The target was an archaeal SWIM-type domain-containing protein.

Target sequence: MNKDPDRIESLVSEKRVKLHVFEPSQRKIWTVVGKGEEHWVDPSGLYCSCPAFYFGKLNGKDTCYHLDSVKLAQTENKVEKIIFSDDEFSDFLSGLLSDL

Starting nanobody, numbered sequentially along the chain: QVQLVESGGGLVQPGGSLRLSCAASGFTSSGKKIYYMGWFRQAPGQGLEAVAAIFPSGVPMYYADSVKGRFTISRDNSKNTLYLQMNSLRAEDTAVYYCAASVVFAGFRPSYFDYWGQGTLVTVSS

Predicted complex (target, then binder):
Amino acid sequence: MNKDPDRIESLVSEKRVKLHVFEPSQRKIWTVVGKGEEHWVDPSGLYCSCPAFYFGKLNGKDTCYHLDSVKLAQTENKVEKIIFSDDEFSDFLSGLLSDL
Amino acid sequence: QVQLVESGGGLVQPGGSLRLSCAASGFTSSGKKIYYMGWFRQAPGQGLEAVAAIFPSGVPMYYADSVKGRFTISRDNSKNTLYLQMNSLRAEDTAVYYCAASVVFAGFRPSYFDYWGQGTLVTVSS
Repeated sequence: MNKDPDRIESLVSEKRVKLHVFEPSQRKIWTVVGKGEEHWVDPSGLYCSCPAFYFGKLNGKDTCYHLDSVKLAQTENKVEKIIFSDDEFSDFLSGLLSDL
Repeated sequence: QVQLVESGGGLVQPGGSLRLSCAASGFTSSGKKIYYMGWFRQAPGQGLEAVAAIFPSGVPMYYADSVKGRFTISRDNSKNTLYLQMNSLRAEDTAVYYCAASVVFAGFRPSYFDYWGQGTLVTVSS
């Protein structure tokens, strides 16, 4: 059977779904943090930076378990919010994009 | 293997200054070139407290309220060395100070940092 629901619940319960908010602009970046990896997620645009999302789109799949984890975390109010200043935005992006 | 080695601890009077260093090595062999670093401290009978953290770029990202305006975190990426400049020291700053690093950003809890030094003792007393 599909093990994605168990993994999704584990990521959410372990506070692995992050919302980074940059002030004062209120820019937001969602990430899901696995072991040694961090993936950029856009829940409104149905995007994830992970290989499973990219290759899944080629086969008609519109989601991945990282996107599903964000949706569950929002529903259960288990998103971990981290506040940065706008001055820190480019440094944050440089760290995030180094894995892409 | 990644190693972190702290130095610069010692005995200092209240109001004094001290500069801690942390030499980092072995990150190239781990396949990662970008890492977040921070300082944690543990006073006698207390748990670990996050003191300061810094982006891989060298931009400071966090200071504990108790040290803001007195401590400055910095790094020299050409030497793979992390620093903590501690000014206006108080007795409450007495602790073992630990250097820590992680290849992903997950927050400031100690459990989010994968690599740790052995610590350096700072004692602030008359």

All structures and rankings here came from computation, and none rests on a measured affinity.

The first mutant combined P56W in the binder's CDR2 with F105H in CDR3. The starting design had no reliably modelled position on the target, so neither Pro56 nor Phe105 had assignable contacts. The mutant ranked better, and both substitutions were carried forward. Trp56 lay against target Asp91, while His105 hydrogen-bonded to target Glu38 through both backbone and side chain and packed against Glu38, Phe92, Gly95 and Leu96. A polar ring plausibly suited this mixed acidic and nonpolar patch, although neither substitution was tested alone.

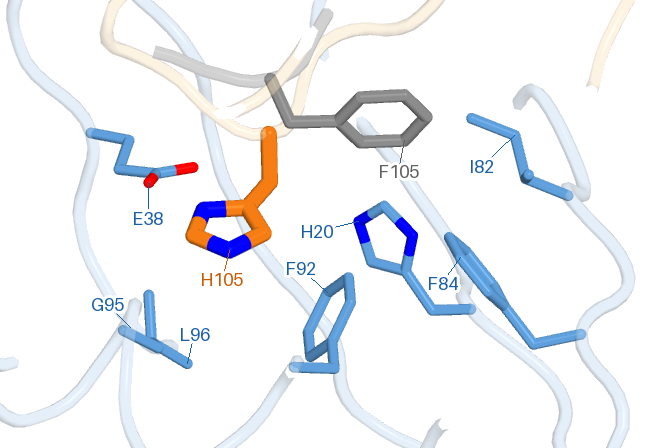
F105H is shown with the old side chain in gray, the new one in orange and target residues, including Glu38, Phe92, Gly95 and Leu96, in blue. Each close-up shows one of several predicted models, with close polar atoms joined by dashes; the text goes by what most predictions agree on, which may be fewer bonds.

V104T changed a CDR3 valine that rested on target Val33, Gly36, Glu37 and Glu38. It ranked better and became the best design so far. Thr104 kept the same partners, though binder Tyr35 lost a hydrogen bond to target Ser98 and binder His105 lost contact with target Gly95. Threonine resembles valine in shape, and its hydroxyl may have been more at home beside the glutamates.

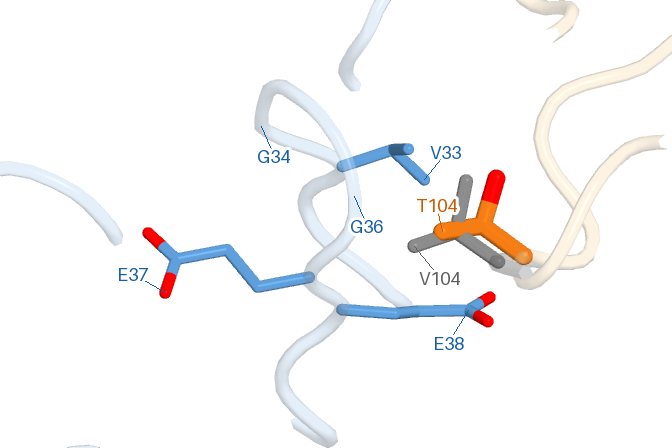
V104T is shown beside target Val33, Gly36, Glu37 and Glu38.

In CDR1, K32I replaced a lysine that only grazed target Gly36. This mutant ranked far worse. Ile32 made no lasting contact with the target, but so small a loss hardly explained the result. Removing a positive charge near an acidic surface may have contributed.

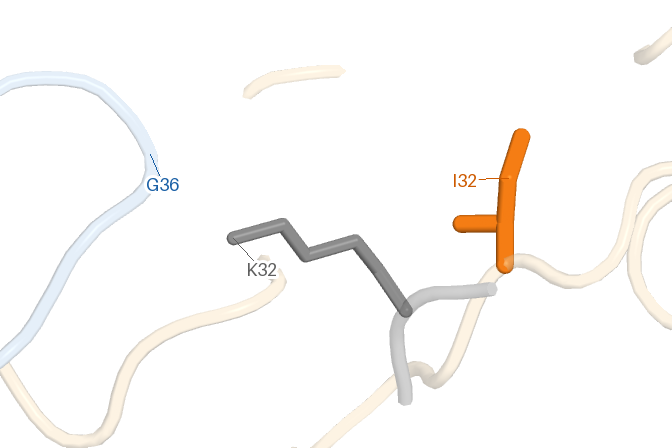
K32I is shown with target Gly36.

T104F put an aromatic ring where threonine had met target Val33, Gly36, Glu37 and Glu38. The design ranked worse, so Thr104 stayed. Phe104 touched the same residues, while binder Val103 lost its contact with target Gly36 and binder Tyr112 gained a hydrogen bond to target Glu80. The bulkier, nonpolar side chain probably fitted this surface less comfortably.

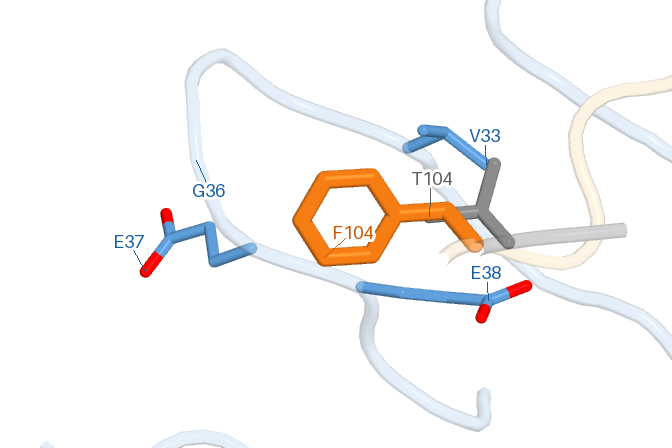
T104F appears against target Val33, Gly36, Glu37 and Glu38.

The CDR2 substitution F55E removed a ring that lay against target Phe84, Glu88 and Phe92. The result ranked far worse than the best design so far, and no dependable binding arrangement was predicted. Glutamate presumably gave up the aromatic packing while bringing a negative charge close to Glu88.

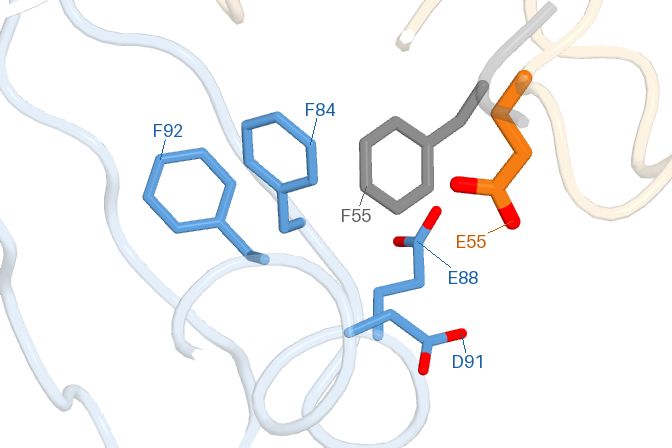
F55E is drawn with target Phe84, Glu88, Asp91 and Phe92.

The next mutant paired Y35W in CDR1 with V103Y in CDR3. Tyr35 had rested on target Gly95 and hydrogen-bonded to its backbone, and Val103 had contacted target Gly36. The pair ranked far worse. The nanobody could no longer be placed with confidence. Contact with glycine brings a side chain close to the target's main chain, so larger residues may have lacked room, but either substitution could have been responsible.

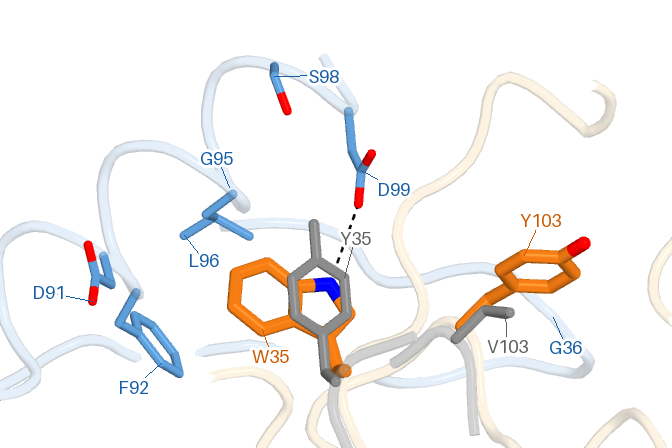
Y35W and V103Y are shown with target residues including Gly36, Gly95 and Asp99.

Y36L exchanged a CDR1 tyrosine that packed against target Phe84 for leucine. It ranked far worse. Leu36 had no persistent partner, and losses spread through CDR2: Phe55 parted from target Phe92, Trp56 parted from target Asp91, and Ser57 lost a hydrogen bond to target Glu88. This suggested that Tyr36 helped to position the neighbouring loop.

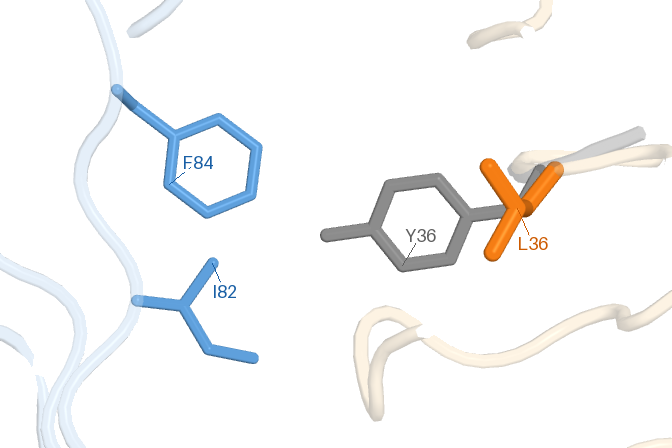
Y36L is shown near target Ile82 and Phe84.

A106V and Y112D were made together in CDR3. Ala106 had touched target Val33 and used its backbone to hydrogen-bond to target Lys18. Tyr112 had lain along target Arg16, with hydrogen bonds to Lys18 and to the backbone of Glu14 and Lys15. The double mutant ranked far worse and yielded no reliable model of the complex. Aspartate, though complementary in charge to the basic residues, was probably too short to replace tyrosine, and valine may have crowded the loop. Their effects were not separated.

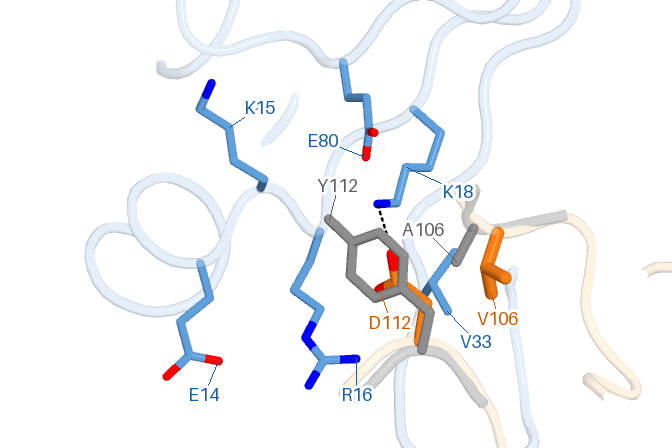
A106V and Y112D are drawn with target Glu14, Lys15, Arg16, Lys18 and Val33.

Another mutant joined K33H in CDR1 to F55Y in CDR2. Lys33 had no regular partner on the target, whereas Phe55 sat against target Phe84, Glu88 and Phe92. This combination ranked better and took over as the best design so far. His33 likewise made no consistent contact, and Tyr55 kept the neighbours of the phenylalanine, so the contacts left the gain unexplained.

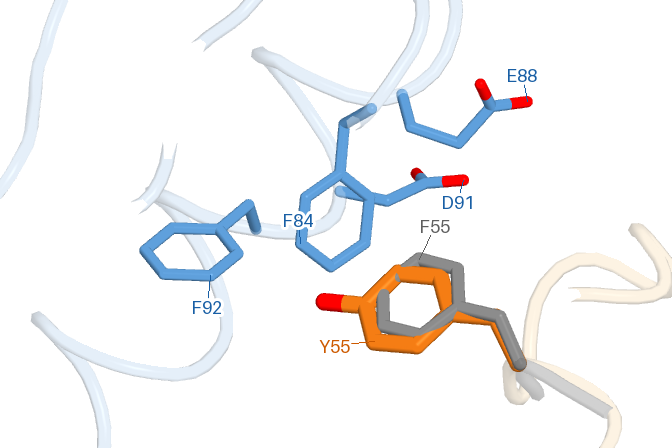
F55Y appears among target Phe84, Glu88, Asp91 and Phe92.

Y55F then removed the hydroxyl from the ring lying against target Phe84, Glu88 and Phe92, leaving binder His33 in place. The reversion ranked far worse, and Tyr55 was retained. Phe55 kept those contacts and added target Asp91, while binder Tyr36 gained packing against Phe84. The comparison showed that tyrosine was preferred when His33 was present, although the contacts did not reveal why. Its hydroxyl may have suited the acidic rim of this aromatic patch.

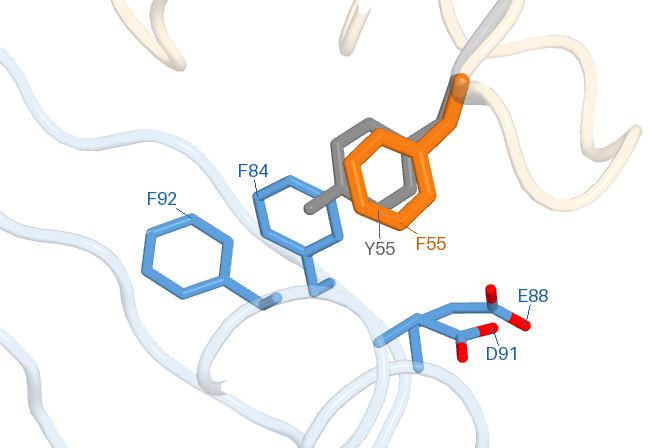
Y55F appears among target Phe84, Glu88, Asp91 and Phe92.

S57Y enlarged a CDR2 residue that only brushed target Glu88 and Asp91. Against the best design so far, it ranked worse. Tyr57 hydrogen-bonded to Glu88 and packed against Asp91 and Phe92, but the nanobody sat differently on the target. Making room for the ring may have cost more than the new contacts returned.

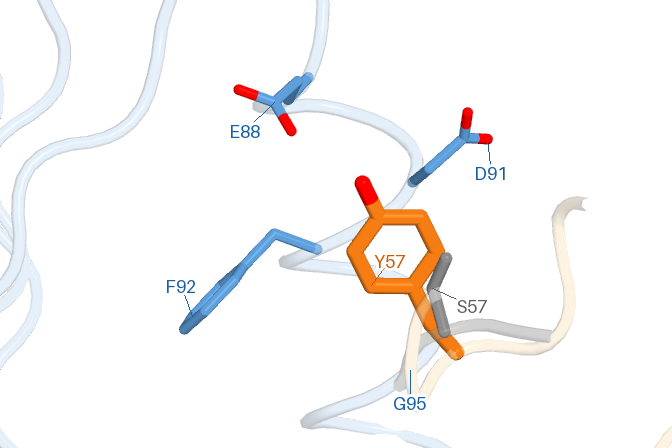
S57Y is shown near target Glu88, Asp91 and Phe92, with the old binder superimposed on the new pose.

Y36V shortened the CDR1 tyrosine, which in the best design so far made only glancing contact with target Ile82 and Phe84. The mutant ranked far worse, with no trustworthy placement on the target. As with leucine, the penalty seemed too large for the direct contacts removed, again suggesting a supporting role for the ring.

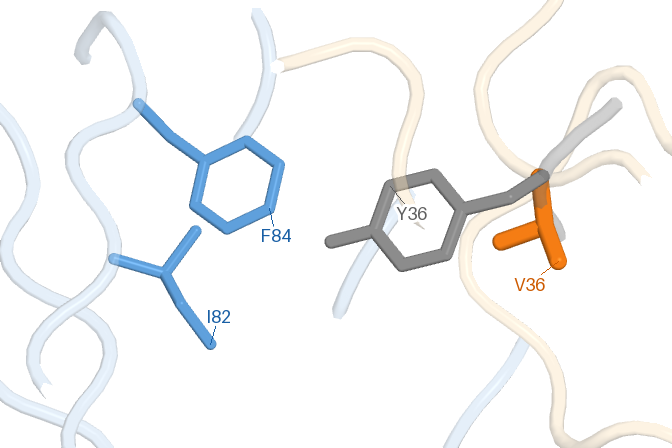
Y36V is drawn beside target Ile82 and Phe84.

Y36V was also combined with Y55R, replacing both the tyrosine that skimmed target Ile82 and Phe84 and the one that lay against Phe84, Glu88 and Phe92. Together they ranked far worse. Val36 made no sustained contact. Arg55 packed against Phe84 and Glu88, formed a salt bridge with Glu88 and hydrogen-bonded to the backbone of target Ile83, but missed Phe92. Binder Met61 also left Phe84, and binder Ala106 lost its hydrogen bond to target Lys18. The new polar interactions apparently could not offset the loss of the rings.

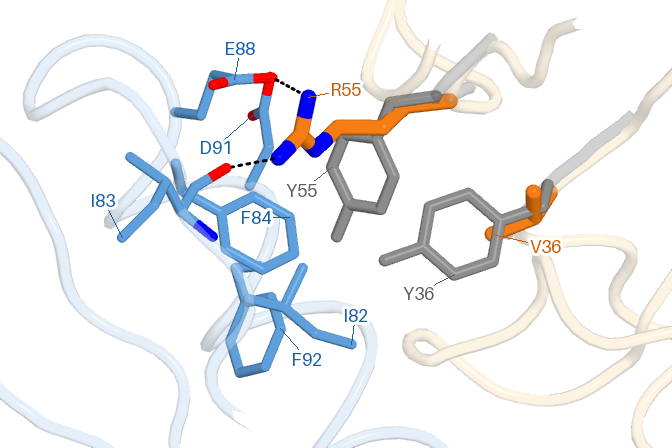
Y36V and Y55R are shown with target Ile82, Ile83, Phe84, Glu88 and Phe92.

In CDR3, G107L accompanied R109P. Gly107 had lightly touched target Ile82. Arg109 had formed a salt bridge with target Glu80 and leaned on target Lys15, despite the nearby positive charges of Lys15 and Lys18. This mutant ranked far worse. Neither new residue held a target contact. Binder His105 gained packing against target Leu96, but binder Ala106, Ser111 and Tyr112 lost hydrogen bonds to target Lys18, Arg16 and Glu14, respectively. Removing a flexible glycine while adding a rigid proline probably reshaped the loop, compounding the loss of the salt bridge.

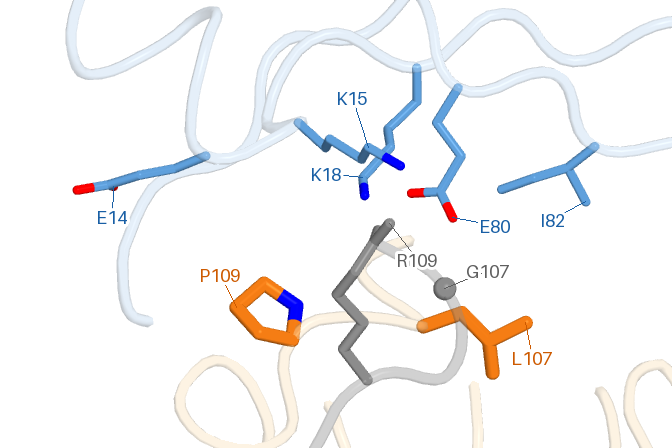
G107L and R109P are drawn with target Lys15, Lys18, Glu80 and Ile82.

Y36F with Y55P altered the tyrosine at the edge of target Ile82 and Phe84 and the tyrosine covering Phe84, Glu88 and Phe92. The combination ranked far worse. Neither Phe36 nor Pro55 stayed in touch with the target. Binder Tyr35 lost its hydrogen bond to target Asp99 and binder Val59 left target Glu88, although binder Asp114 picked up contacts with target Lys35 and Gly36. Losing the aromatic ring at position 55 was a plausible cause, and whether Phe36 alone would be tolerated remained unknown.

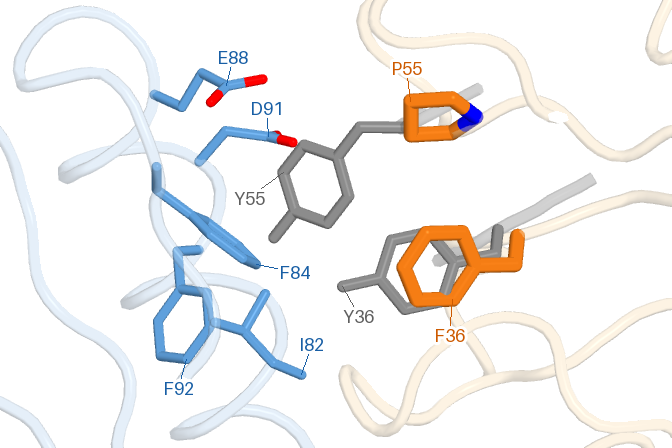
Y36F and Y55P appear with target Ile82, Phe84, Glu88 and Phe92.

Y35K replaced the CDR1 tyrosine that lay on target Gly95 and hydrogen-bonded both to its backbone and to target Asp99. It ranked better and was carried forward. The binder's new Lys35 still packed against Gly95 and now formed a salt bridge with Asp99. Binder Lys32 also came to rest on Asp99, and binder His33 hydrogen-bonded to it through backbone and side chain. A flexible, positive side chain seemed to let CDR1 gather around this carboxylate.

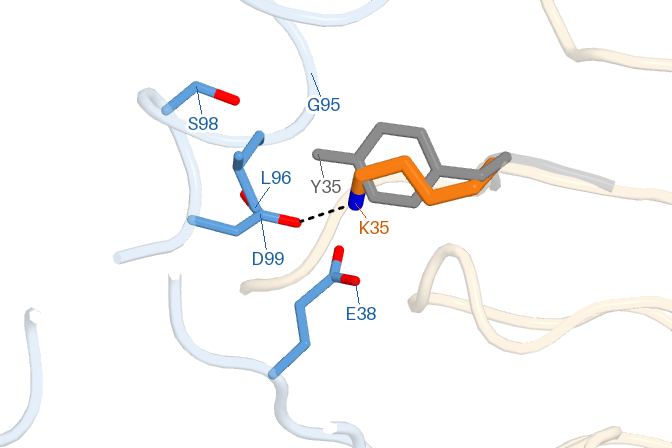
Y35K is shown with target Gly95, Leu96, Ser98 and Asp99.

M61F changed a CDR2 methionine that packed against target Phe84. The mutant ranked far worse, so methionine was kept. Phe61 found no stable contact. Binder Lys32 and His33 lost their packing against target Asp99, and His33 lost its backbone hydrogen bond there, although it gained contact with target Ser98, as did binder Tyr55 with target Glu88. A rigid ring may have been unable to fit where methionine could bend, shifting the interface as far away as CDR1.

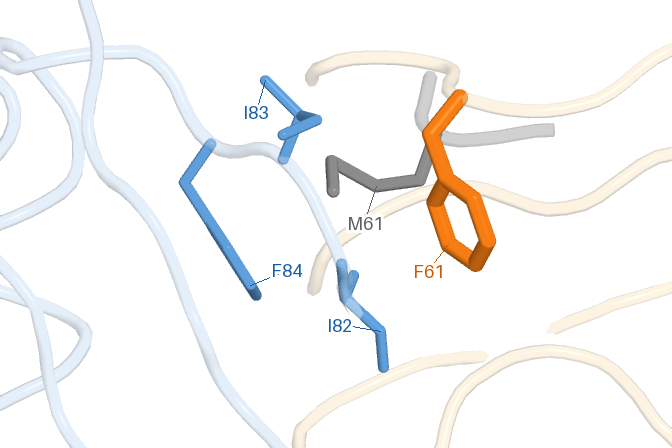
M61F is drawn near target Ile82, Ile83 and Phe84.

The best design overall was the Y35K mutant, which also carried K33H, F55Y, P56W, V104T and F105H. It ranked far better than the start, and its interface was predicted with confidence.

Final sequence: QVQLVESGGGLVQPGGSLRLSCAASGFTSSGKHIKYMGWFRQAPGQGLEAVAAIYWSGVPMYYADSVKGRFTISRDNSKNTLYLQMNSLRAEDTAVYYCAASVTHAGFRPSYFDYWGQGTLVTVSS

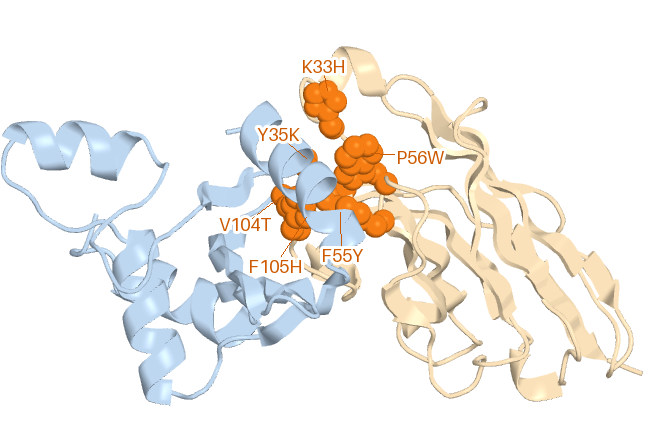
The whole final complex is shown with the target in pale blue, the binder in pale orange and the side chains that differ from the start as orange spheres.

The predictions favored a binder that engaged this target with all three loops. In CDR1, they favored positive or hydrogen-bonding side chains around target Asp99, supplied by Lys32, His33 and Lys35, with Tyr36 as a likely support. In CDR2, they favored tyrosine at position 55 against target Phe84 and Phe92, flexible methionine at 61 against Phe84, and a small serine at 57 beside target Glu88. Trp56 covered target Asp91, though its separate contribution was untested.

In CDR3, the preferred design placed the compact, polar Thr104 against target Val33 and Gly36 to Glu38, with His105 hydrogen-bonded to Glu38. It kept binder Ala106 and Gly107 small, paired binder Arg109 with target Glu80, and used binder Ser111 and Tyr112 to hold the target segment from Glu14 to Lys18.

The predictions disfavored isoleucine at binder position 32, aliphatic residues at 36, an acid at 55, and aromatic rings at 57, 61 or 104, as well as the combinations that put proline into CDR2 or CDR3. In general, they favored side chains that matched the local charge and polarity while leaving the surrounding loops in place.